Researcher: The target is a Maintenance of Photosystem II under High light 2 C-terminal domain-containing protein from Lotharella, possibly just one domain of it: MAEHYVVQAVGKLLEISEEMESENLSTATETLFKPGPNGWVTPLVQTLSEMSTTAEQRQSCAALEKSLFQMCNAAESKNIEGMRTAYSSIYSSLYNWAAKTELEGTVHKMLI

The starting minibinder has 63 residues: NFHDPKEARKYIRKRIKDYPSDELYRILFQLLIKYINGELSLEELKKLVDEAIEEYKKKKAAQ

The predicted pose of the binder on its target:
């Protein structure tokens, strides 16, 4: 269910934003790259991609994947400014993915 | 300058509670993004959120 993965993603993004604001880069990197099968990034992208039925959703999902890749790459490079730049793009891509669909109200409430 | 969205989200959720509207969610989301990107202070965000809600209420009253 897309809702479950979006809720998880928002929770992780809020943790990351606190860590970036306090400039706690190692903690932000841990939240993003936590070891084991409980990573949040891959399941989110895969689920939304599989559920994408419109051109707009496919574009937003592609933008989401690109922005998550940029954040992961910035985290690996210890580039906190790069992580901050990617952050708003990730948030916007999730919002736009749900826009004008039956999920719009549900997902937008989670993001607000 | 990046801003953590937590306090802004709390304010928006409080103010929009009685006005669930997809139109308002779209407007307030754009304000939230500007805040996160450092384009707005928290006080500017709160003011613009209040203004957007009041304009929405006037629009609905005129219908």
């Amino acid at each position: 269910m897309a809702e479950h993965y979006v809720v998880q993603a928002v929770g992780k993004l809020l943790e990351i934003s606190e860590e970036m604001e306090s400039e706690n880069l190692s903690t932000a990197t841990e939240t993003l790259f936590k070891p084991g099968p409980n990573g949040w990034v891959t399941p989110l992208v895969q689920t939304l991609s599989e559920m994408s039925t419109t051109a707009e959703q496919r574009q937003s999902c592609a933008a989401l994947e690109k922005s998550l890749f940029q954040m992961c790459n910035a985290a690996e490079s210890k580039n906190i400014e790069g992580m901050r730049t990617a952050y708003s793009s990730i948030y916007s891509s999730l919002y736009n993915w749900a826009a004008k669909t039956e999920l719009e109200g549900t997902v937008h409430k989670m993001l607000i | 300058n990046f801003h953590d969205p937590k306090e802004a989200r709390k304010y928006i959720r409080k103010r929009i509670k009685d006005y669930p509207s997809d139109e308002l969610y779209r407007i307030l989301f754009q304000l939230l993004i500007k805040y996160i990107n450092g384009e707005l202070s928290l006080e500017e965000l709160k003011k613009l959120v209040d203004e957007a809600i009041e304009e929405y209420k006037k629009k609905k009253a005129a219908q």

What is the site like?

Modeller: It is mostly helical. The target offers Leu14, Ser17, Glu18, Met20 and Glu21 in one stretch, Arg84, Tyr87, Ser88, Tyr91 and Tyr95 in another, and Gly105 through Ile112 farther along. All structures and binding effects here are computed, with nothing measured.

Researcher: The first step pairs F2M, in the binder's opening loop, with R9Y in helix 1. What do the old residues touch?

Modeller: The starting design has no reliable placement, so I can't assign them partners. The pair reduces predicted binding. The variant is also unplaced, and neither mutation can be singled out.

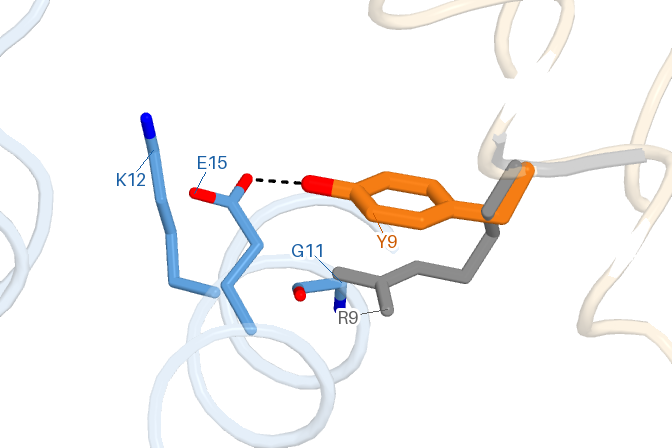
R9Y near target Gly11, Lys12 and Glu15, with the old binder laid onto the new pose; the old side chain is gray, the new orange and target residues blue. These views use one predicted model apiece and draw its polar contacts as dashes; the description keeps to bonds found in a majority of the models.

Researcher: What about L32F, in helix 2?

Modeller: Binder Leu32 likewise has no known partner. The variant is a poorer predicted binder, with no dependable contacts to explain why.

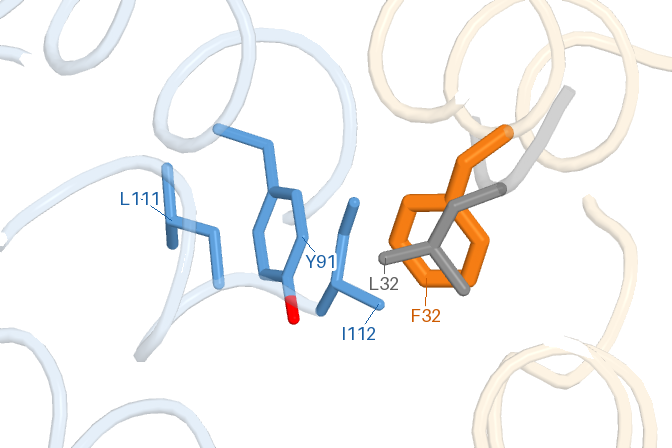
L32F with target Tyr91, Leu111 and Ile112.

Researcher: And K6R, in helix 1?

Modeller: Binder Lys6 has no assignable contacts, and predicted binding is unchanged. Arg6 does form a salt bridge with target Glu18 and lies against Leu14, hydrogen-bonding to its backbone. Plausible contacts alone don't guarantee a gain, and the mutation isn't kept.

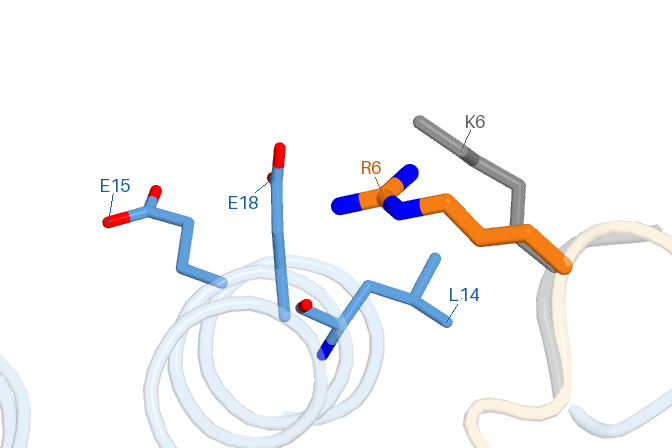
K6R with target Leu14, Glu15 and Glu18.

Researcher: D22S removes a charge from helix 2.

Modeller: Binder Asp22's partners are unknown too. The mutation leaves predicted binding about the same and the placement uncertain, so the start remains the parent sequence.

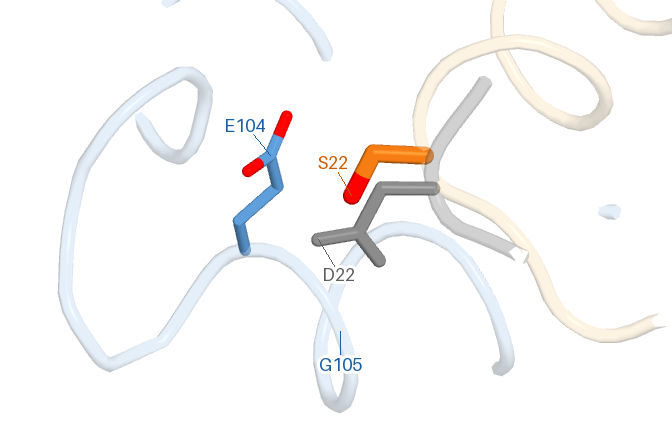
D22S with target Glu104 and Gly105.

Researcher: What does D4P do in the opening loop?

Modeller: Binder Asp4 has no established contacts. Proline is expected to enhance affinity, and this becomes the parent sequence. The binder now has a defined position, with Pro4 against target Ser17 and Glu21. Removing a negative charge near the target's glutamates may help, as may stiffening the loop ahead of helix 1.

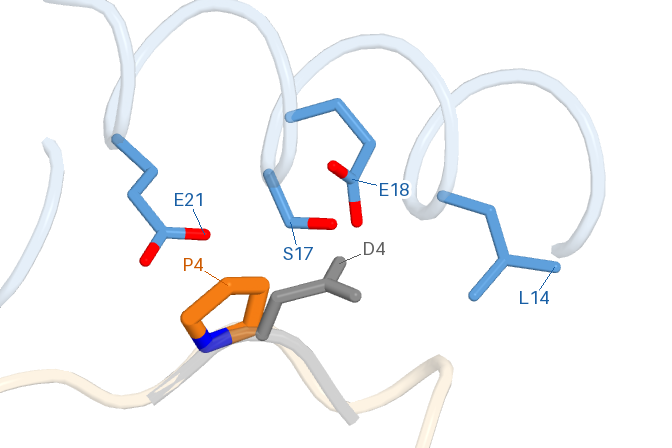
D4P with target Leu14, Ser17, Glu18 and Glu21.

Researcher: With that parent sequence, how does F2W fare?

Modeller: Binder Phe2 rests against target Ser17, Met20, Arg84 and Tyr87. Predicted binding is essentially unchanged. Trp2 keeps those partners and hydrogen-bonds to the Arg84 backbone, while binder Pro5 reaches target Ser17 and binder Lys6 pairs with Glu18. The patch seems to accept either ring, and Phe2 stays.

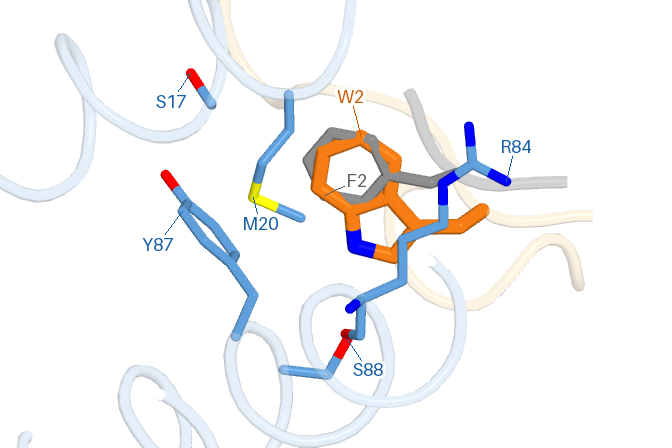
F2W with target Ser17, Met20, Arg84, Tyr87 and Ser88.

Researcher: F29Y adds a hydroxyl in helix 2.

Modeller: Binder Phe29 sits among target Tyr91, Tyr95, Leu111 and Ile112. Tyrosine is predicted to diminish binding, and the placement becomes unreliable. This largely hydrophobic spot may lack room for a longer, more polar side chain.

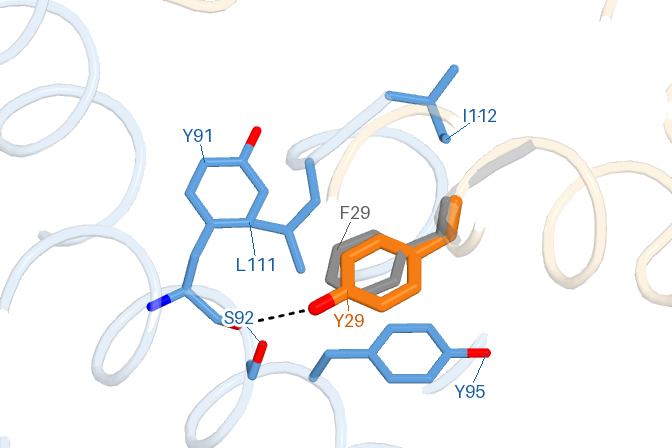
F29Y with target Tyr91, Ser92, Tyr95, Leu111 and Ile112.

Researcher: What if F2L replaces the ring that meets target Ser17, Met20, Arg84 and Tyr87?

Modeller: Predicted binding is sharply reduced, and the binder no longer settles in place. Leucine is hydrophobic too, so the patch probably needs a broad, flat face.

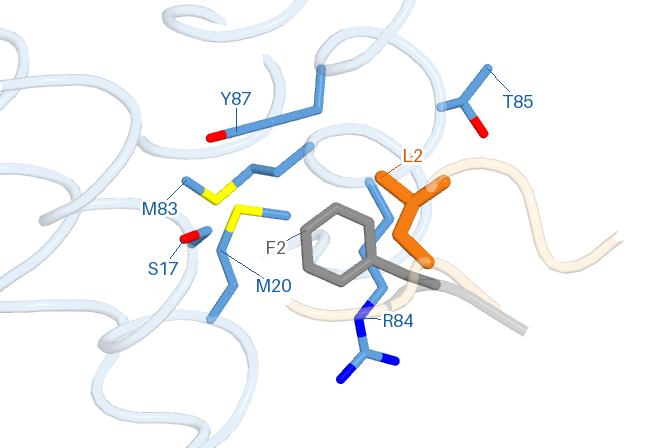
F2L near target Ser17, Met20, Arg84 and Tyr87, with the variant laid onto the earlier design's pose.

Researcher: The next step combines R26W and F29L in helix 2.

Modeller: Binder Arg26 forms a salt bridge with target Glu104, and Phe29 occupies the spot by target Tyr91, Tyr95, Leu111 and Ile112. The result is a poorer predicted binder with uncertain placement. Tryptophan's bulk or leucine's branched shape could be responsible, but I can't separate them.

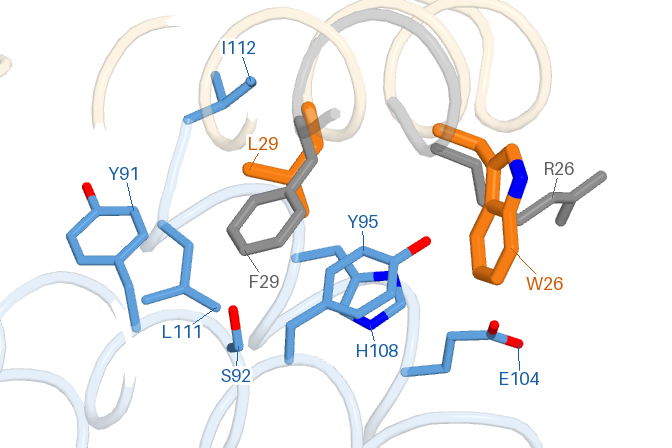
F29L and R26W with target Tyr91, Tyr95, Glu104, His108, Leu111 and Ile112.

Researcher: How about F2Y, on that same ring beside target Met20 and Tyr87?

Modeller: It is expected to reduce affinity, and no trustworthy pose remains. Since the larger tryptophan is tolerated, size alone is an unlikely cause. The hydroxyl may point where it can't find a hydrogen-bond partner.

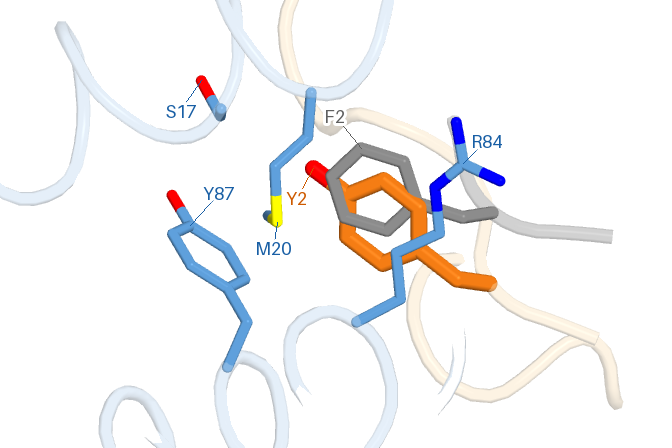
F2Y with target Ser17, Met20, Arg84 and Tyr87.

Researcher: And R9L together with F29H?

Modeller: Binder Arg9 lies along target Leu14 and Ile112 and hydrogen-bonds to the backbones of Met110 and Ile112. Phe29 has its hydrophobic neighbours as before. Predicted binding is reduced, and the pose becomes doubtful. Leucine can't make those side-chain hydrogen bonds, and histidine brings polarity to a greasy spot, so either could contribute.

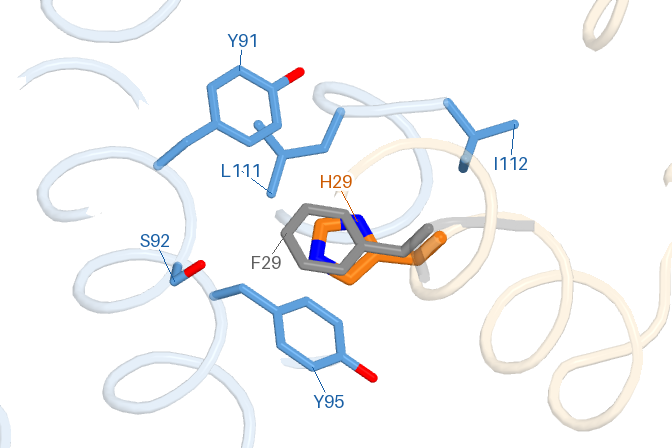
F29H with target Tyr91, Ser92, Tyr95, Leu111 and Ile112.

Researcher: What about N37K in helix 2 with L48A in helix 3?

Modeller: Binder Asn37 hydrogen-bonds to target Ser88, while Leu48 has no consistent target contact. Predicted binding holds about level. Lys37 simply touches Ser88, Ala48 still has no steady partner, and binder Pro5 loses target Leu14. That hydrogen bond looks dispensable, but neither mutation is carried forward.

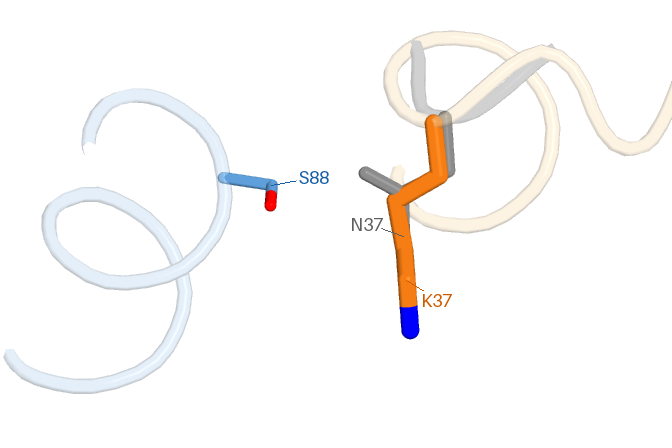
N37K with target Ser88.

Researcher: Now F2W comes with R26G.

Modeller: Binder Phe2 starts on its usual patch, and Arg26 is paired with target Glu104. Predicted binding is improved, and both mutations enter the parent sequence. Trp2 keeps the same partners, and binder Pro5 gains target Ser17. Gly26 gives up the salt bridge, but its backbone hydrogen-bonds to target Tyr95. As F2W alone is neutral, the gain probably comes from glycine or the combination. Losing the side chain may let helix 2 approach more closely.

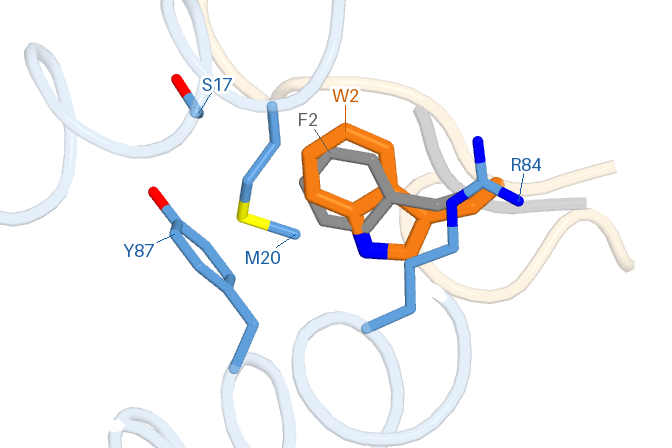
F2W with target Ser17, Met20, Arg84 and Tyr87.

Researcher: What does F29A do on this background?

Modeller: Binder Phe29 here touches target Tyr91, Ser92, Tyr95, Leu111 and Ile112. Alanine is predicted to boost binding greatly, and it joins the parent sequence. Ala29 touches only Tyr95 and His108, but other binder residues engage: Gln30 with target Tyr95, Leu32 with Ile112, and Lys6 with Glu18. Binder Pro4 loses target Ser17. I infer that the ring holds the helix off the surface. Tyrosine, leucine and histidine are all still bulky, though those variants also lack Gly26.

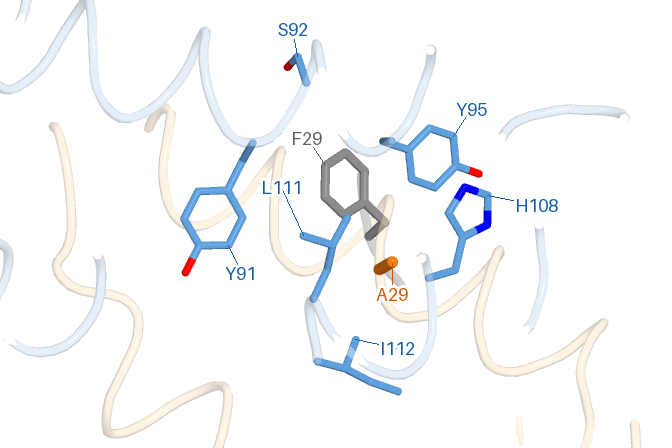
F29A with target Tyr91, Ser92, Tyr95, His108, Leu111 and Ile112.

Researcher: Y25I is one helical turn away.

Modeller: Binder Tyr25 lies against target His108, Lys109 and Ile112. The variant is a much poorer predicted binder. Ile25 keeps those partners, but the surroundings shift. Binder Lys6 loses target Glu18, Arg9 loses Ile112, and Asp22 trades Gly105 for a salt bridge with Lys109. Binder Ala29 and Leu32 gain target Ile112 and Leu111, respectively. Tyrosine's shape may set how the whole binder sits.

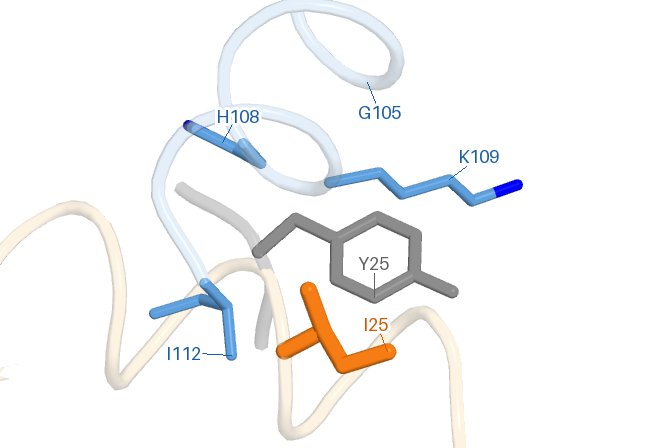
Y25I with target Gly105, His108, Lys109 and Ile112.

Researcher: And D22M with L28K, both in helix 2?

Modeller: Binder Asp22 touches target Gly105, and Leu28 just grazes Ile112. The pair is expected to reduce affinity greatly, and the binder can't be placed reliably. Lysine might disturb the binder's own hydrophobic packing, or methionine might crowd Gly105. Neither is isolated.

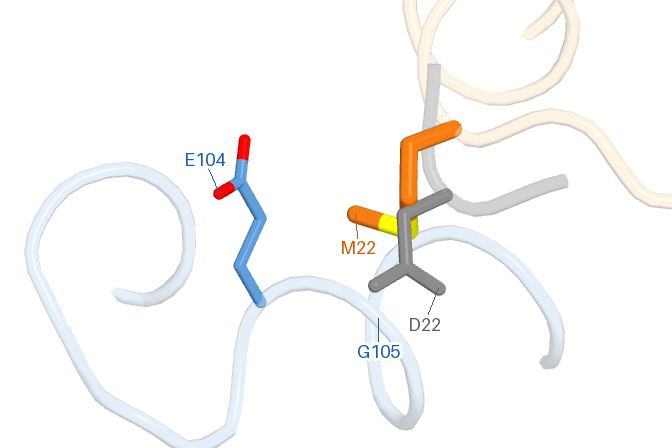
D22M with target Glu104 and Gly105.

Researcher: What about Y25E with A52L?

Modeller: Binder Tyr25 spans target His108, Lys109 and Ile112, while Ala52 in helix 3 makes no lasting target contact. Predicted binding is heavily reduced. Glu25 keeps Ile112 and forms a salt bridge with Lys109, but loses His108. Binder Asp22 and Asn37 lose target Gly105 and Ser88, while Ile33 gains Ser92. A charge pair seems a poor substitute for the ring, although Leu52, still without a steady target partner, could strain the fold.

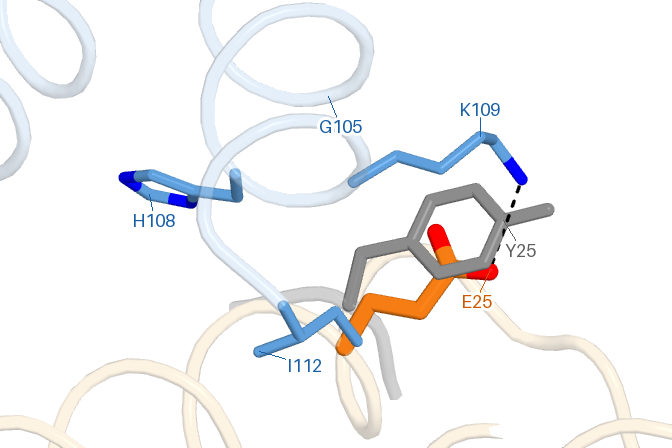
Y25E with target Gly105, His108, Lys109 and Ile112.

Researcher: Y25W puts a larger ring on that same stretch of the target.

Modeller: It is predicted to diminish binding substantially. Trp25 touches target Lys109 and Ile112 but not His108. Binder Asn37 loses its hydrogen bond to target Ser88, which Ile36 now touches. Aromatic character is apparently not enough, and tyrosine's particular size or hydroxyl may matter.

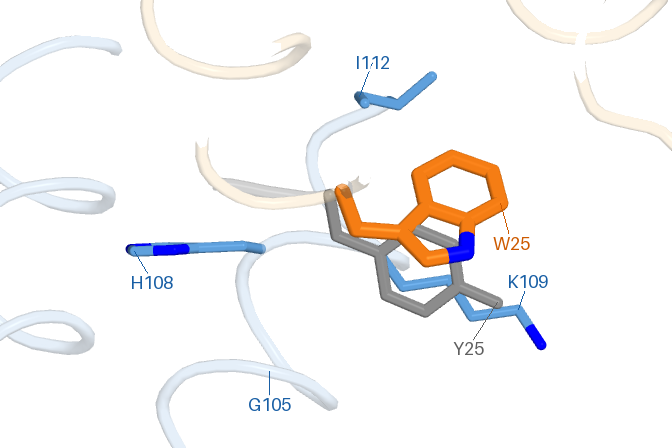
Y25W with target Gly105, His108, Lys109 and Ile112.

Researcher: What happens with W2F?

Modeller: Binder Trp2 covers target Ser17, Met20, Arg84 and Tyr87. Predicted binding is about unchanged. Phe2 keeps all but Ser17, binder Ile36 gains target Ser88, and Ala29 loses His108. The two rings again look interchangeable, and Trp2 stays.

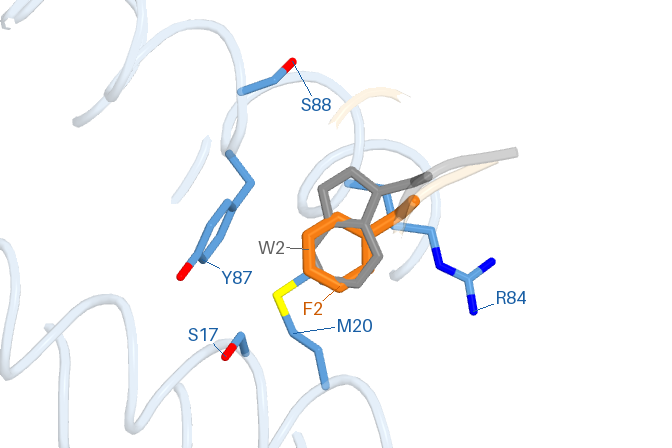
W2F with target Ser17, Met20, Arg84, Tyr87 and Ser88.

Researcher: Which design is best overall?

Modeller: The one carrying F2W, D4P, R26G and F29A. It is a far better predicted binder than the start, with a confidently modelled interface: NWHPPKEARKYIRKRIKDYPSDELYGILAQLLIKYINGELSLEELKKLVDEAIEEYKKKKAAQ

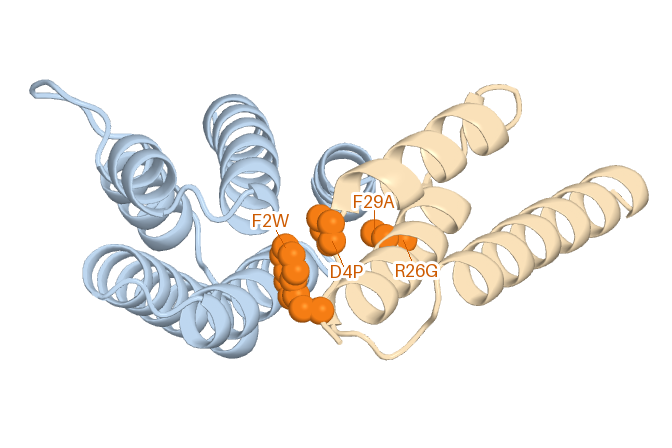
The whole final complex, with the target pale blue, the binder pale orange and side chains that differ from the start as orange spheres.

Researcher: So what does this target want from a binder?

Modeller: The predictions favor tryptophan or phenylalanine at binder position 2, against target Met20, Arg84 and Tyr87, and proline over aspartate at position 4. Along helix 2, they favor tyrosine at 25, against target His108, Lys109 and Ile112, followed by very small residues facing target Tyr95: glycine at 26 and alanine at 29.

Around these, binder Lys6 pairs with target Glu18, and Arg9 hydrogen-bonds to the backbone of target Ile112, which binder Ile12, Arg13 and Leu32 also touch. Binder Pro5, Ile33 and Ile36 supply hydrophobic surface against the target's tyrosines. These supporting roles rest mainly on modelled contacts.

The predictions disfavor leucine or tyrosine at binder position 2, bulk at 29, and isoleucine, tryptophan or probably glutamate at 25. At this site, they appear to favor a close fit of shape over extra salt bridges or larger side chains.